Fitting a helical minibinder to a rhodanese-like domain

This site posed a mixed chemical problem: aromatic and aliphatic side chains lay right beside glutamates, so a binder had to cover a greasy surface without burying a charge that had no partner. The target was a rhodanese-like domain-containing protein from Elusimicrobia bacterium UBA7019, and the binder was a 90-residue minibinder. All structures and binding effects described here were computed, and none was measured.

Target sequence: MVKEISAQDFVKLDKTKITIIDMREETEYSDSHFEGSINIPVSKFWAGIDSIPKGKAVYVFCNSGYFSEEMVILLEERGYDATNVLGGYKEIKNFMI

Starting binder: MSEAVRLLNDSVEAGKKTVEALKAGDELAAAENNFHAIVLLIKFKWEQERKGNTEKANKAAEIILLIKNKPEEAYELAKLARRLLAGGED

Co-folded model of the target and the binder:
């Protein structure tokens, strides 16, 4: 049901063809984040969701990946093509640079 | 117990935790539990759609929207969903 991608494969994607959503809290995002990602913290999710373009695949993550799986379900219910990045930012940062 | 009834029961528990978190002033926990309650009802809706139970699926969608808009009522709304939708699922 939920589409998933490894962090290793995720970092290889063409960032110009996707929308990248980081659901971590603002302080975590400000400290460090994946280049090109948009911060929509869980606590502000409904305020931000309608601004996400429908024409691009959406990749979503938080710190570790559990909660972002549920967010994929919410995004797909609203008609988005959404994928969970396995392991969240913790794994993504191992493959950045 | 059927998967459909389990989803409804679990949504009630998540809705209860939403209201408890709001009363405690814990906005992040309230948001997380409210989304969990909604996700469980979405899974219920999808299961009803697969079974061809369009009326139940549509009612679940209505309650999902209410819980999204009124997290302080998530517990009562999830209980309403269980009352209306559990029949015939066992």
């Amino acid at each position: 049901m939920v589409k998933e991608i490894s962090a290793q494969d995720f970092v290889k994607l063409d960032k110009t063809k996707i929308t990248i959503i980081d659901m971590r809290e603002e302080t975590e995002y400000s400290d460090s984040h994946f280049e090109g990602s948009i911060n929509i913290p869980v606590s502000k999710f409904w305020a931000g969701i309608d601004s996400i373009p429908k024409g691009k695949a959406v990749y979503v993550f938080c710190n570790s990946g559990y909660f972002s799986e549920e967010m994929v379900i919410l995004l797909e219910e609203r008609g988005y093509d959404a994928t969970n990045v396995l392991g969240g930012y913790k794994e993504i940062k191992n493959f950045m640079i | 117990m059927s998967e459909a009834v389990r989803l409804l029961n679990d949504s009630v528990e998540a809705g209860k935790k939403t209201v408890e978190a709001l009363k405690a002033g814990d906005e992040l926990a309230a948001a997380e539990n409210n989304f969990h309650a909604i996700v469980l009802l979405i899974k219920f809706k999808w299961e009803q759609e697969r079974k061809g139970n369009t009326e139940k699926a549509n009612k679940a969608a209505e309650i999902i929207l209410l819980i999204k808009n009124k997290p302080e009522e998530a517990y009562e709304l999830a209980k309403l969903a269980r009352r209306l939708l559990a029949g015939g699922e066992d």

The site was mostly helical, including target F45, W46, F67, E70, M71, I73, L74 and E77, with V42 and S43 in a loop. The binder met it mainly through helix 2. Each round made one swap in the parent sequence, meaning the best design up to that point.

Round 1 tried H36->F on binder helix 2, where the histidine packed against target E70 and hydrogen-bonded to it. Relative to the parent sequence, the swap sharply lowered predicted affinity. No reliable binding pose emerged. Phenylalanine cannot donate a hydrogen bond, so it probably left the carboxylate without a partner.

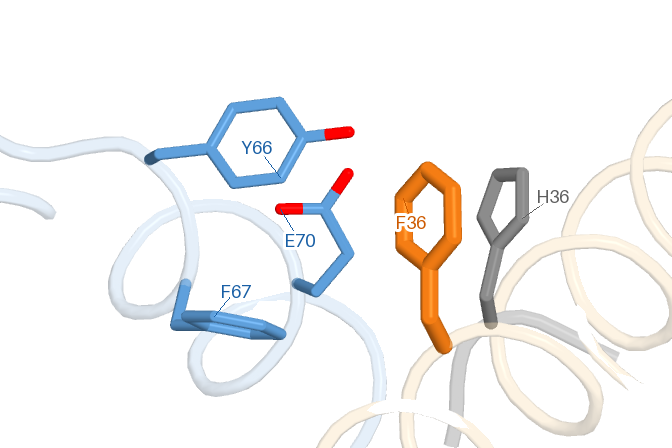
H36->F beside target Y66, F67 and E70, with the old side chain gray, the new one orange and target residues blue. Here and below, any dashes link polar atoms that lie close in one sampled model; the text follows the consensus of the predictions, so the two can differ.

Round 2 made L28->N, earlier in the same helix, replacing a leucine that rested on target V42. The binder was predicted to grip much more loosely than the parent sequence. The asparagine only grazed target E25, and binder I38 lost contact with target L74. A short polar amide was probably a poor replacement for a hydrophobic side chain at this edge.

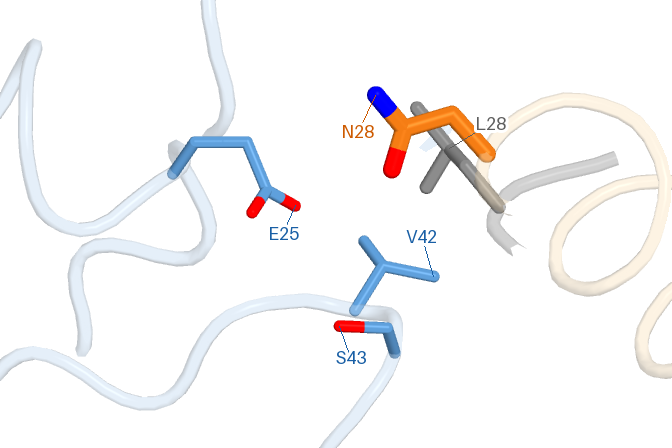
L28->N with target E25, V42 and S43.

Round 3 tested V39->A at a mid-helix valine that sat against target E70, I73 and L74. Computationally, this binder compared very unfavorably with the parent sequence. Alanine still reached E70 and I73 but not L74, and binder F35 came off target F67. New contacts elsewhere, including binder I38 on target W46, did not compensate. The valine's two methyl groups likely filled space that alanine could not.

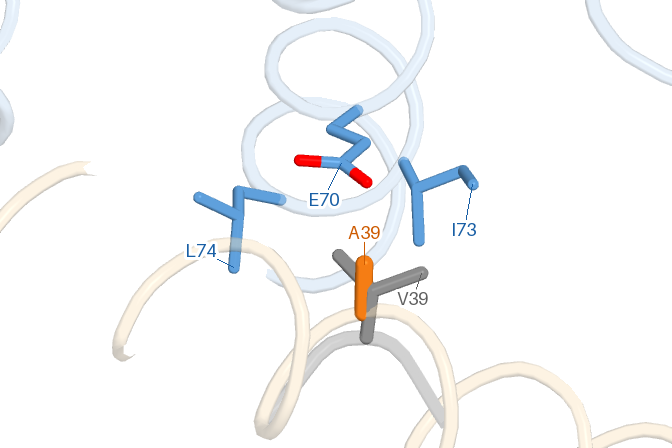
V39->A with target E70, I73 and L74.

Round 4 brought in F35->Y. The phenylalanine lay in the main hydrophobic patch, among target V42, F45, W46, F67, M71 and L74. The modelled complex seemed about as tightly bound as before, so the parent sequence stayed. Tyrosine kept that packing and added a hydrogen bond to the backbone of target V42. The bond may only have repaid the cost of taking the hydroxyl out of water.

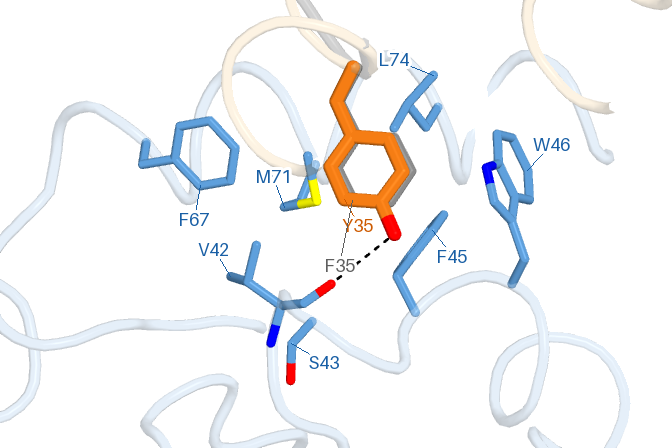
F35->Y among target V42, S43, F45, W46, F67, M71 and L74.

Round 5 moved along helix 2 to I42->M, where the isoleucine leaned on target I73 and E77. Predicted affinity fell far below that of the parent sequence. The variant could not be placed with confidence. Methionine is also hydrophobic, which suggested that isoleucine's compact, branched shape mattered.

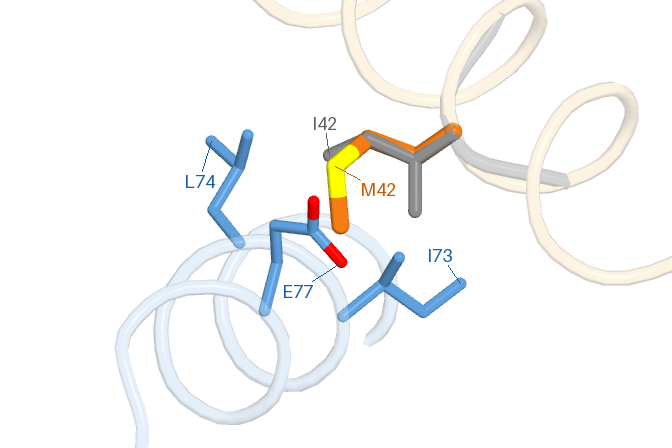
I42->M laid onto the parent's pose, with target I73, L74 and E77.

Round 6 tried K43->V at the neighboring lysine, which only brushed target I73. The expected grip was far looser than that of the parent sequence. There was no dependable pose, and so faint an original contact did not explain the loss. Valine's weaker helix preference, or the removal of a positive charge near an acidic surface, may have contributed.

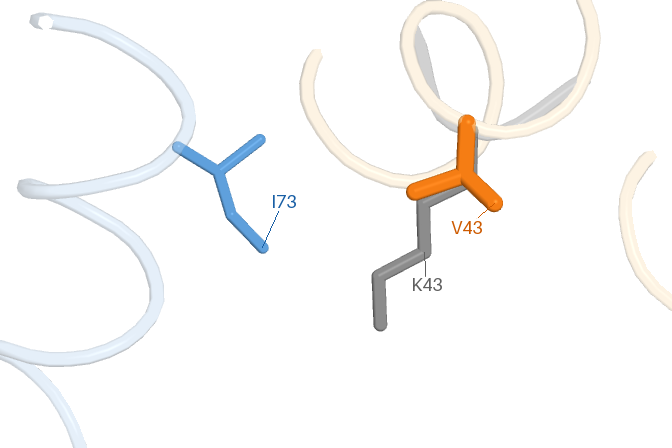
K43->V laid onto the parent's pose, with target I73.

Round 7 put V39->D into the spot facing target E70, I73 and L74. In the calculations, it bound much less favorably than the parent sequence. Its position on the target was uncertain. Aspartate would have set a negative charge beside E70 and against two aliphatic side chains, probably suffering both repulsion and loss of hydration.

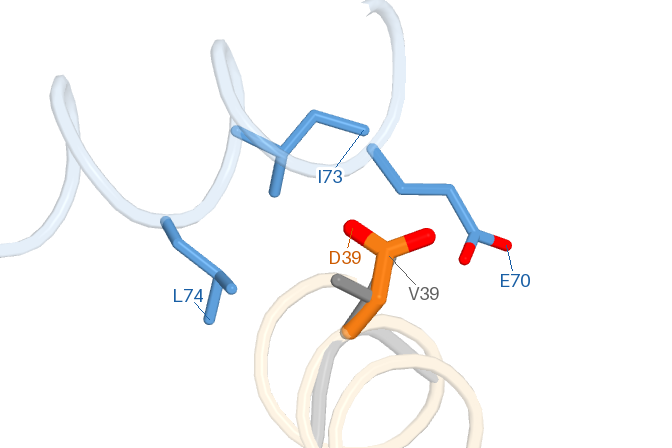
V39->D laid onto the parent's pose, with target E70, I73 and L74.

Round 8 tested I42->F, again replacing the isoleucine on target I73 and E77. The predicted complex seemed far more loosely bound. No convincing pose was found. With both a flexible chain and a flat ring faring badly, this position appeared to depend on fit more than on hydrophobicity alone.

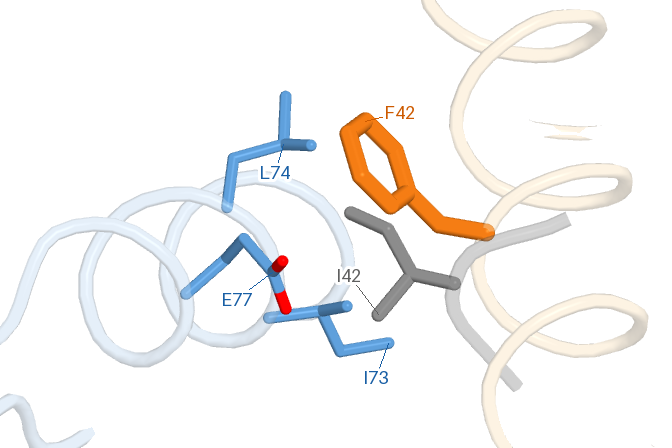
I42->F with target I73, L74 and E77.

Round 9 made A31->K at a helix 2 alanine that lightly touched target V42 and S43. Against the parent sequence, computed affinity dropped steeply. The binder had no well-defined placement. A long, charged side chain probably had no room so close to the target loop.

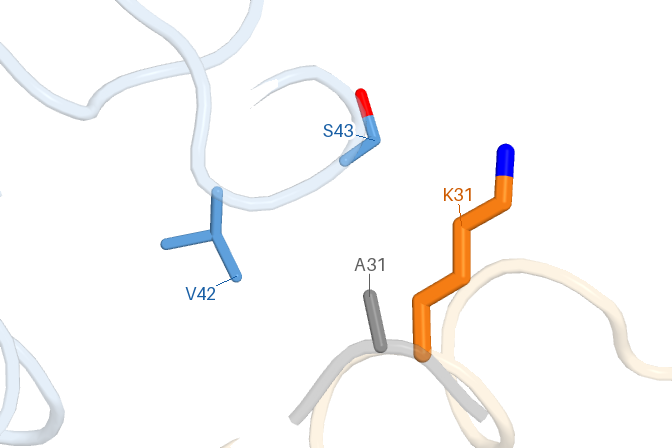
A31->K with target V42 and S43.

Round 10 introduced N34->E on helix 2, where the asparagine had no consistent contact with the target. The binder was predicted to grip more tightly than the parent sequence. The glutamate formed a hydrogen bond with target W46, presumably because its extra length let it reach the indole NH. Glutamate also suits helices better than asparagine does. This variant became the parent sequence.

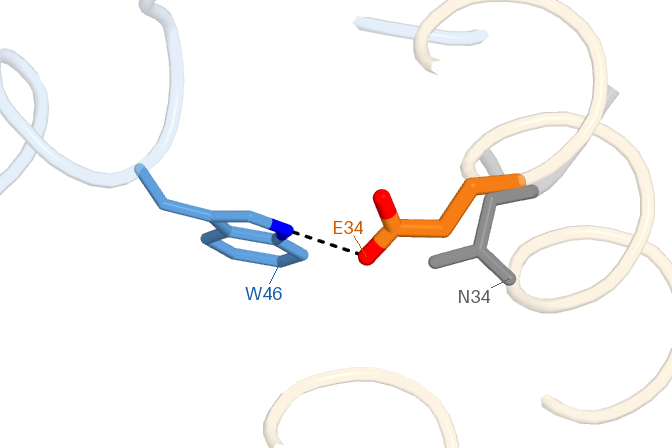
N34->E with target W46.

Round 11 went to helix 3 with K68->R. The lysine packed on target W46 and lay near the like charge of target R78. Computationally, the variant bound comparably to the parent sequence and was not kept. Arginine preserved both the packing and the nearby like charge, which probably explained why little changed.

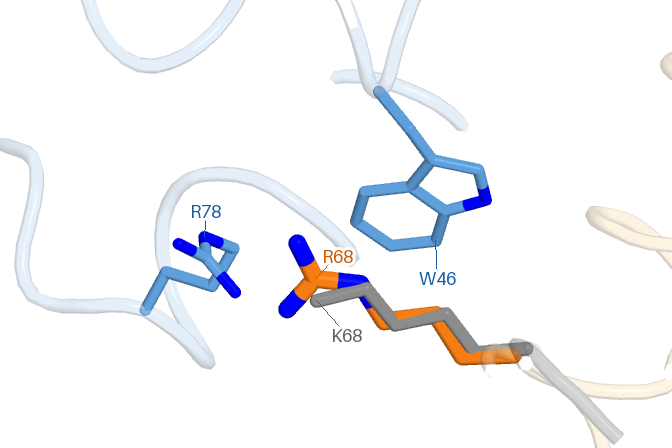
K68->R with target W46 and R78.

Round 12 tried F35->L, replacing the ring that contacted target V42, F45, W46, F67, M71 and L74. The modelled complex seemed more tightly bound than with the parent sequence. Leucine gave up V42 but held the rest, while binder A31 settled against target S43. Since tyrosine had also been tolerated, the patch could evidently take a ring, but the smaller leucine may have let the helix seat better. The parent sequence now carried N34->E/F35->L.

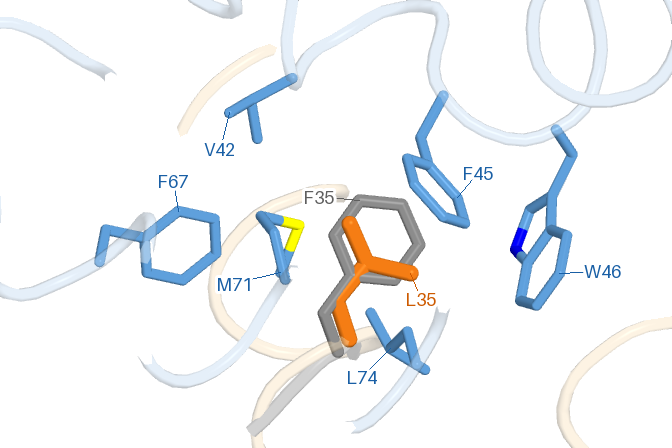
F35->L among target V42, F45, W46, F67, M71 and L74.

Round 13 made K43->F at the lysine skimming target I73. The swap greatly lowered predicted affinity from the parent's level. No trustworthy pose resulted, and the contacts again offered no explanation. Valine and phenylalanine differ in shape, but both removed the charge and put a hydrophobic group at the rim, making that the likelier shared cause.

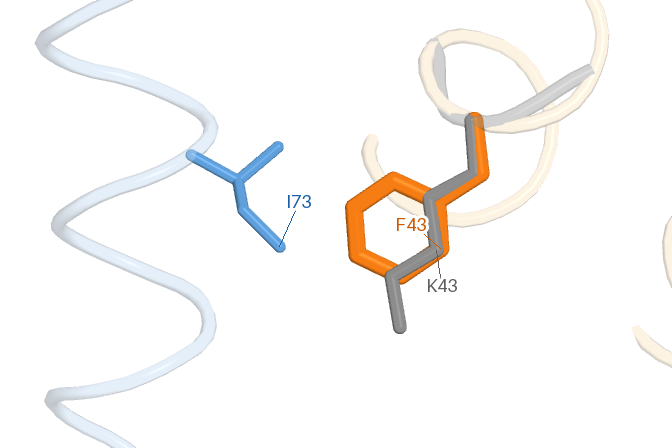
K43->F laid onto the parent's pose, with target I73.

Round 14 tested A31->G, with the alanine by now packed against target V42 and S43. The binder was expected to hold on more tightly than the parent sequence. Glycine only grazed target V42, S43 and F45, but its neighbors rearranged. Binder E32 gained target V42, which binder L28 left, and binder E34 gained target F45. Binder L35 picked up target E70 while losing target W46 and M71. Taken with the lysine result, this suggested a tight spot where even a methyl group hindered seating. The swap joined the parent sequence.

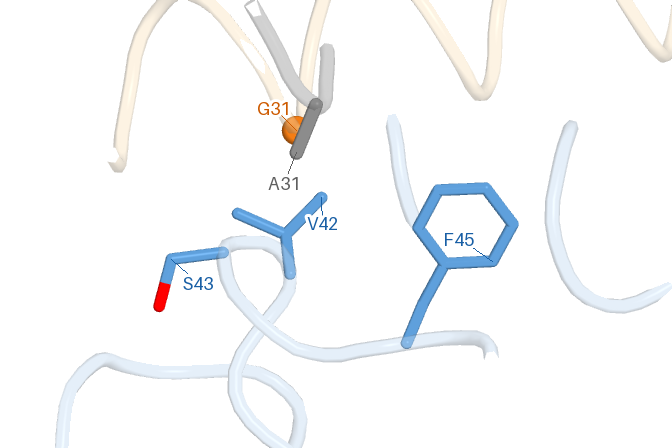
A31->G with target V42, S43 and F45.

Round 15 tried V39->K, where the valine in the current parent touched target E70 and I73. The computed binding was far less favorable than that of the parent sequence. No pose could be assigned confidently. Lysine might in principle have paired with E70, but it was probably too long and polar for this enclosed position.

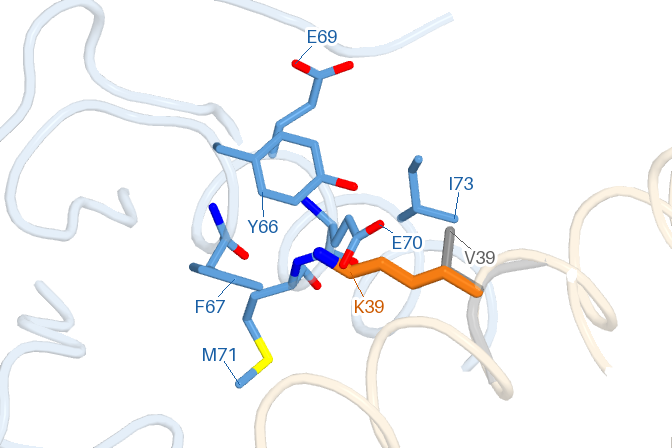
V39->K laid onto the parent's pose, with target Y66, F67, E69, E70, M71 and I73.

Round 16 reversed a charge with E27->K, at a helix 2 glutamate in marginal contact with target S43. The predicted complex seemed about as tightly bound, and the parent sequence was retained. Lysine touched S43 just as faintly, so this position probably faced mostly solvent.

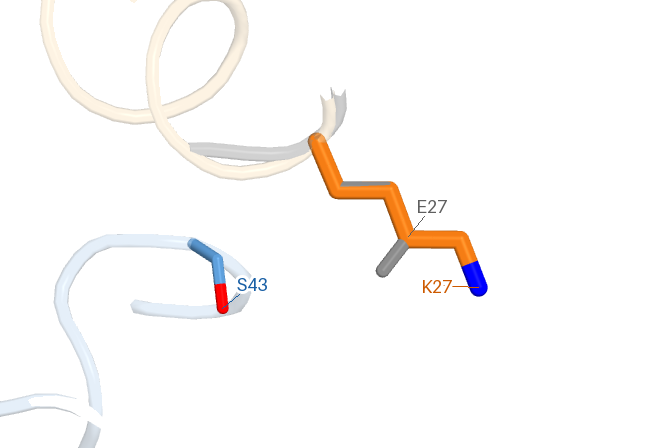
E27->K with target S43.

Round 17 made V39->N at the valine against target E70 and I73. Predicted affinity ended up far below the parent's. The pose was again unreliable. Asparagine is neutral and near valine in size, so charge alone could not account for the losses here. The results together pointed to a need for compact, nonpolar bulk.

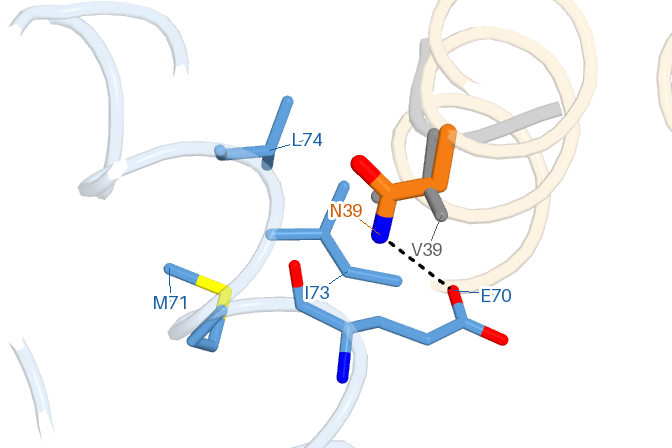
V39->N with target E70, M71, I73 and L74.

Round 18 tested H36->R, replacing the histidine that packed on and hydrogen-bonded to target E70. The binder was predicted to grip about as tightly as the parent sequence, so the swap was not adopted. Arginine packed on E70 and formed a salt bridge with it, while binder L35 traded target F67 for M71. Unlike phenylalanine, both histidine and arginine could donate to the carboxylate, which was likely the requirement.

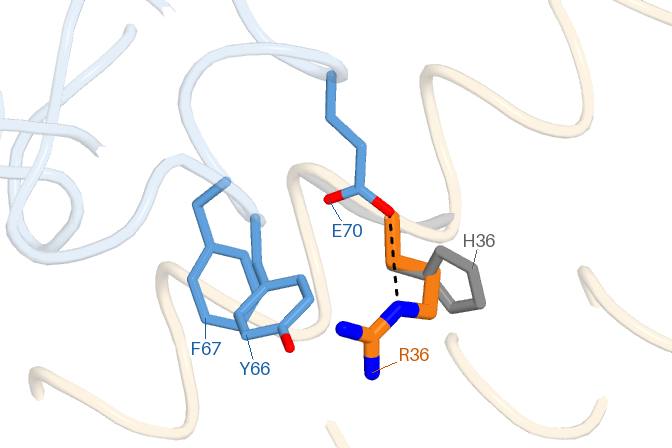
H36->R with target Y66, F67 and E70.

The best design overall was the one from round 14, carrying A31->G/N34->E/F35->L. It had a confidently modelled interface and was predicted to bind far better than the starting binder.

Final binder: MSEAVRLLNDSVEAGKKTVEALKAGDELAAGENELHAIVLLIKFKWEQERKGNTEKANKAAEIILLIKNKPEEAYELAKLARRLLAGGED

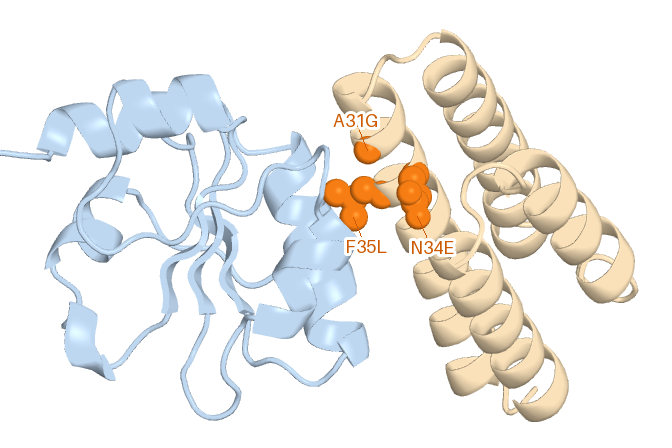
The whole final complex, with the target pale blue, the binder pale orange and side chains that differ from the start as orange spheres.

For this target, the predictions favored a helix with compact hydrophobic side chains down its center: binder L35 on target F45, F67 and L74, binder V39 on target E70 and I73, and binder I42 on target I73, L74 and E77. Around that core, they favored glycine at binder position 31 beside the target loop, glutamate at 34 to accept a hydrogen bond from target W46, and histidine or arginine at 36 to donate to target E70. Binder K45 and W46 supplied a salt bridge and a hydrogen bond to target E77, and binder I38 rested on target W46, though none of these binder residues was varied.

Binder positions 27 and 68 tolerated the swaps tried. The predictions argued against asparagine at binder position 28, a long side chain at 31, a nonpolar ring at 36, anything smaller or more polar than valine at 39, methionine or phenylalanine at 42, and hydrophobic replacements for the lysine at 43.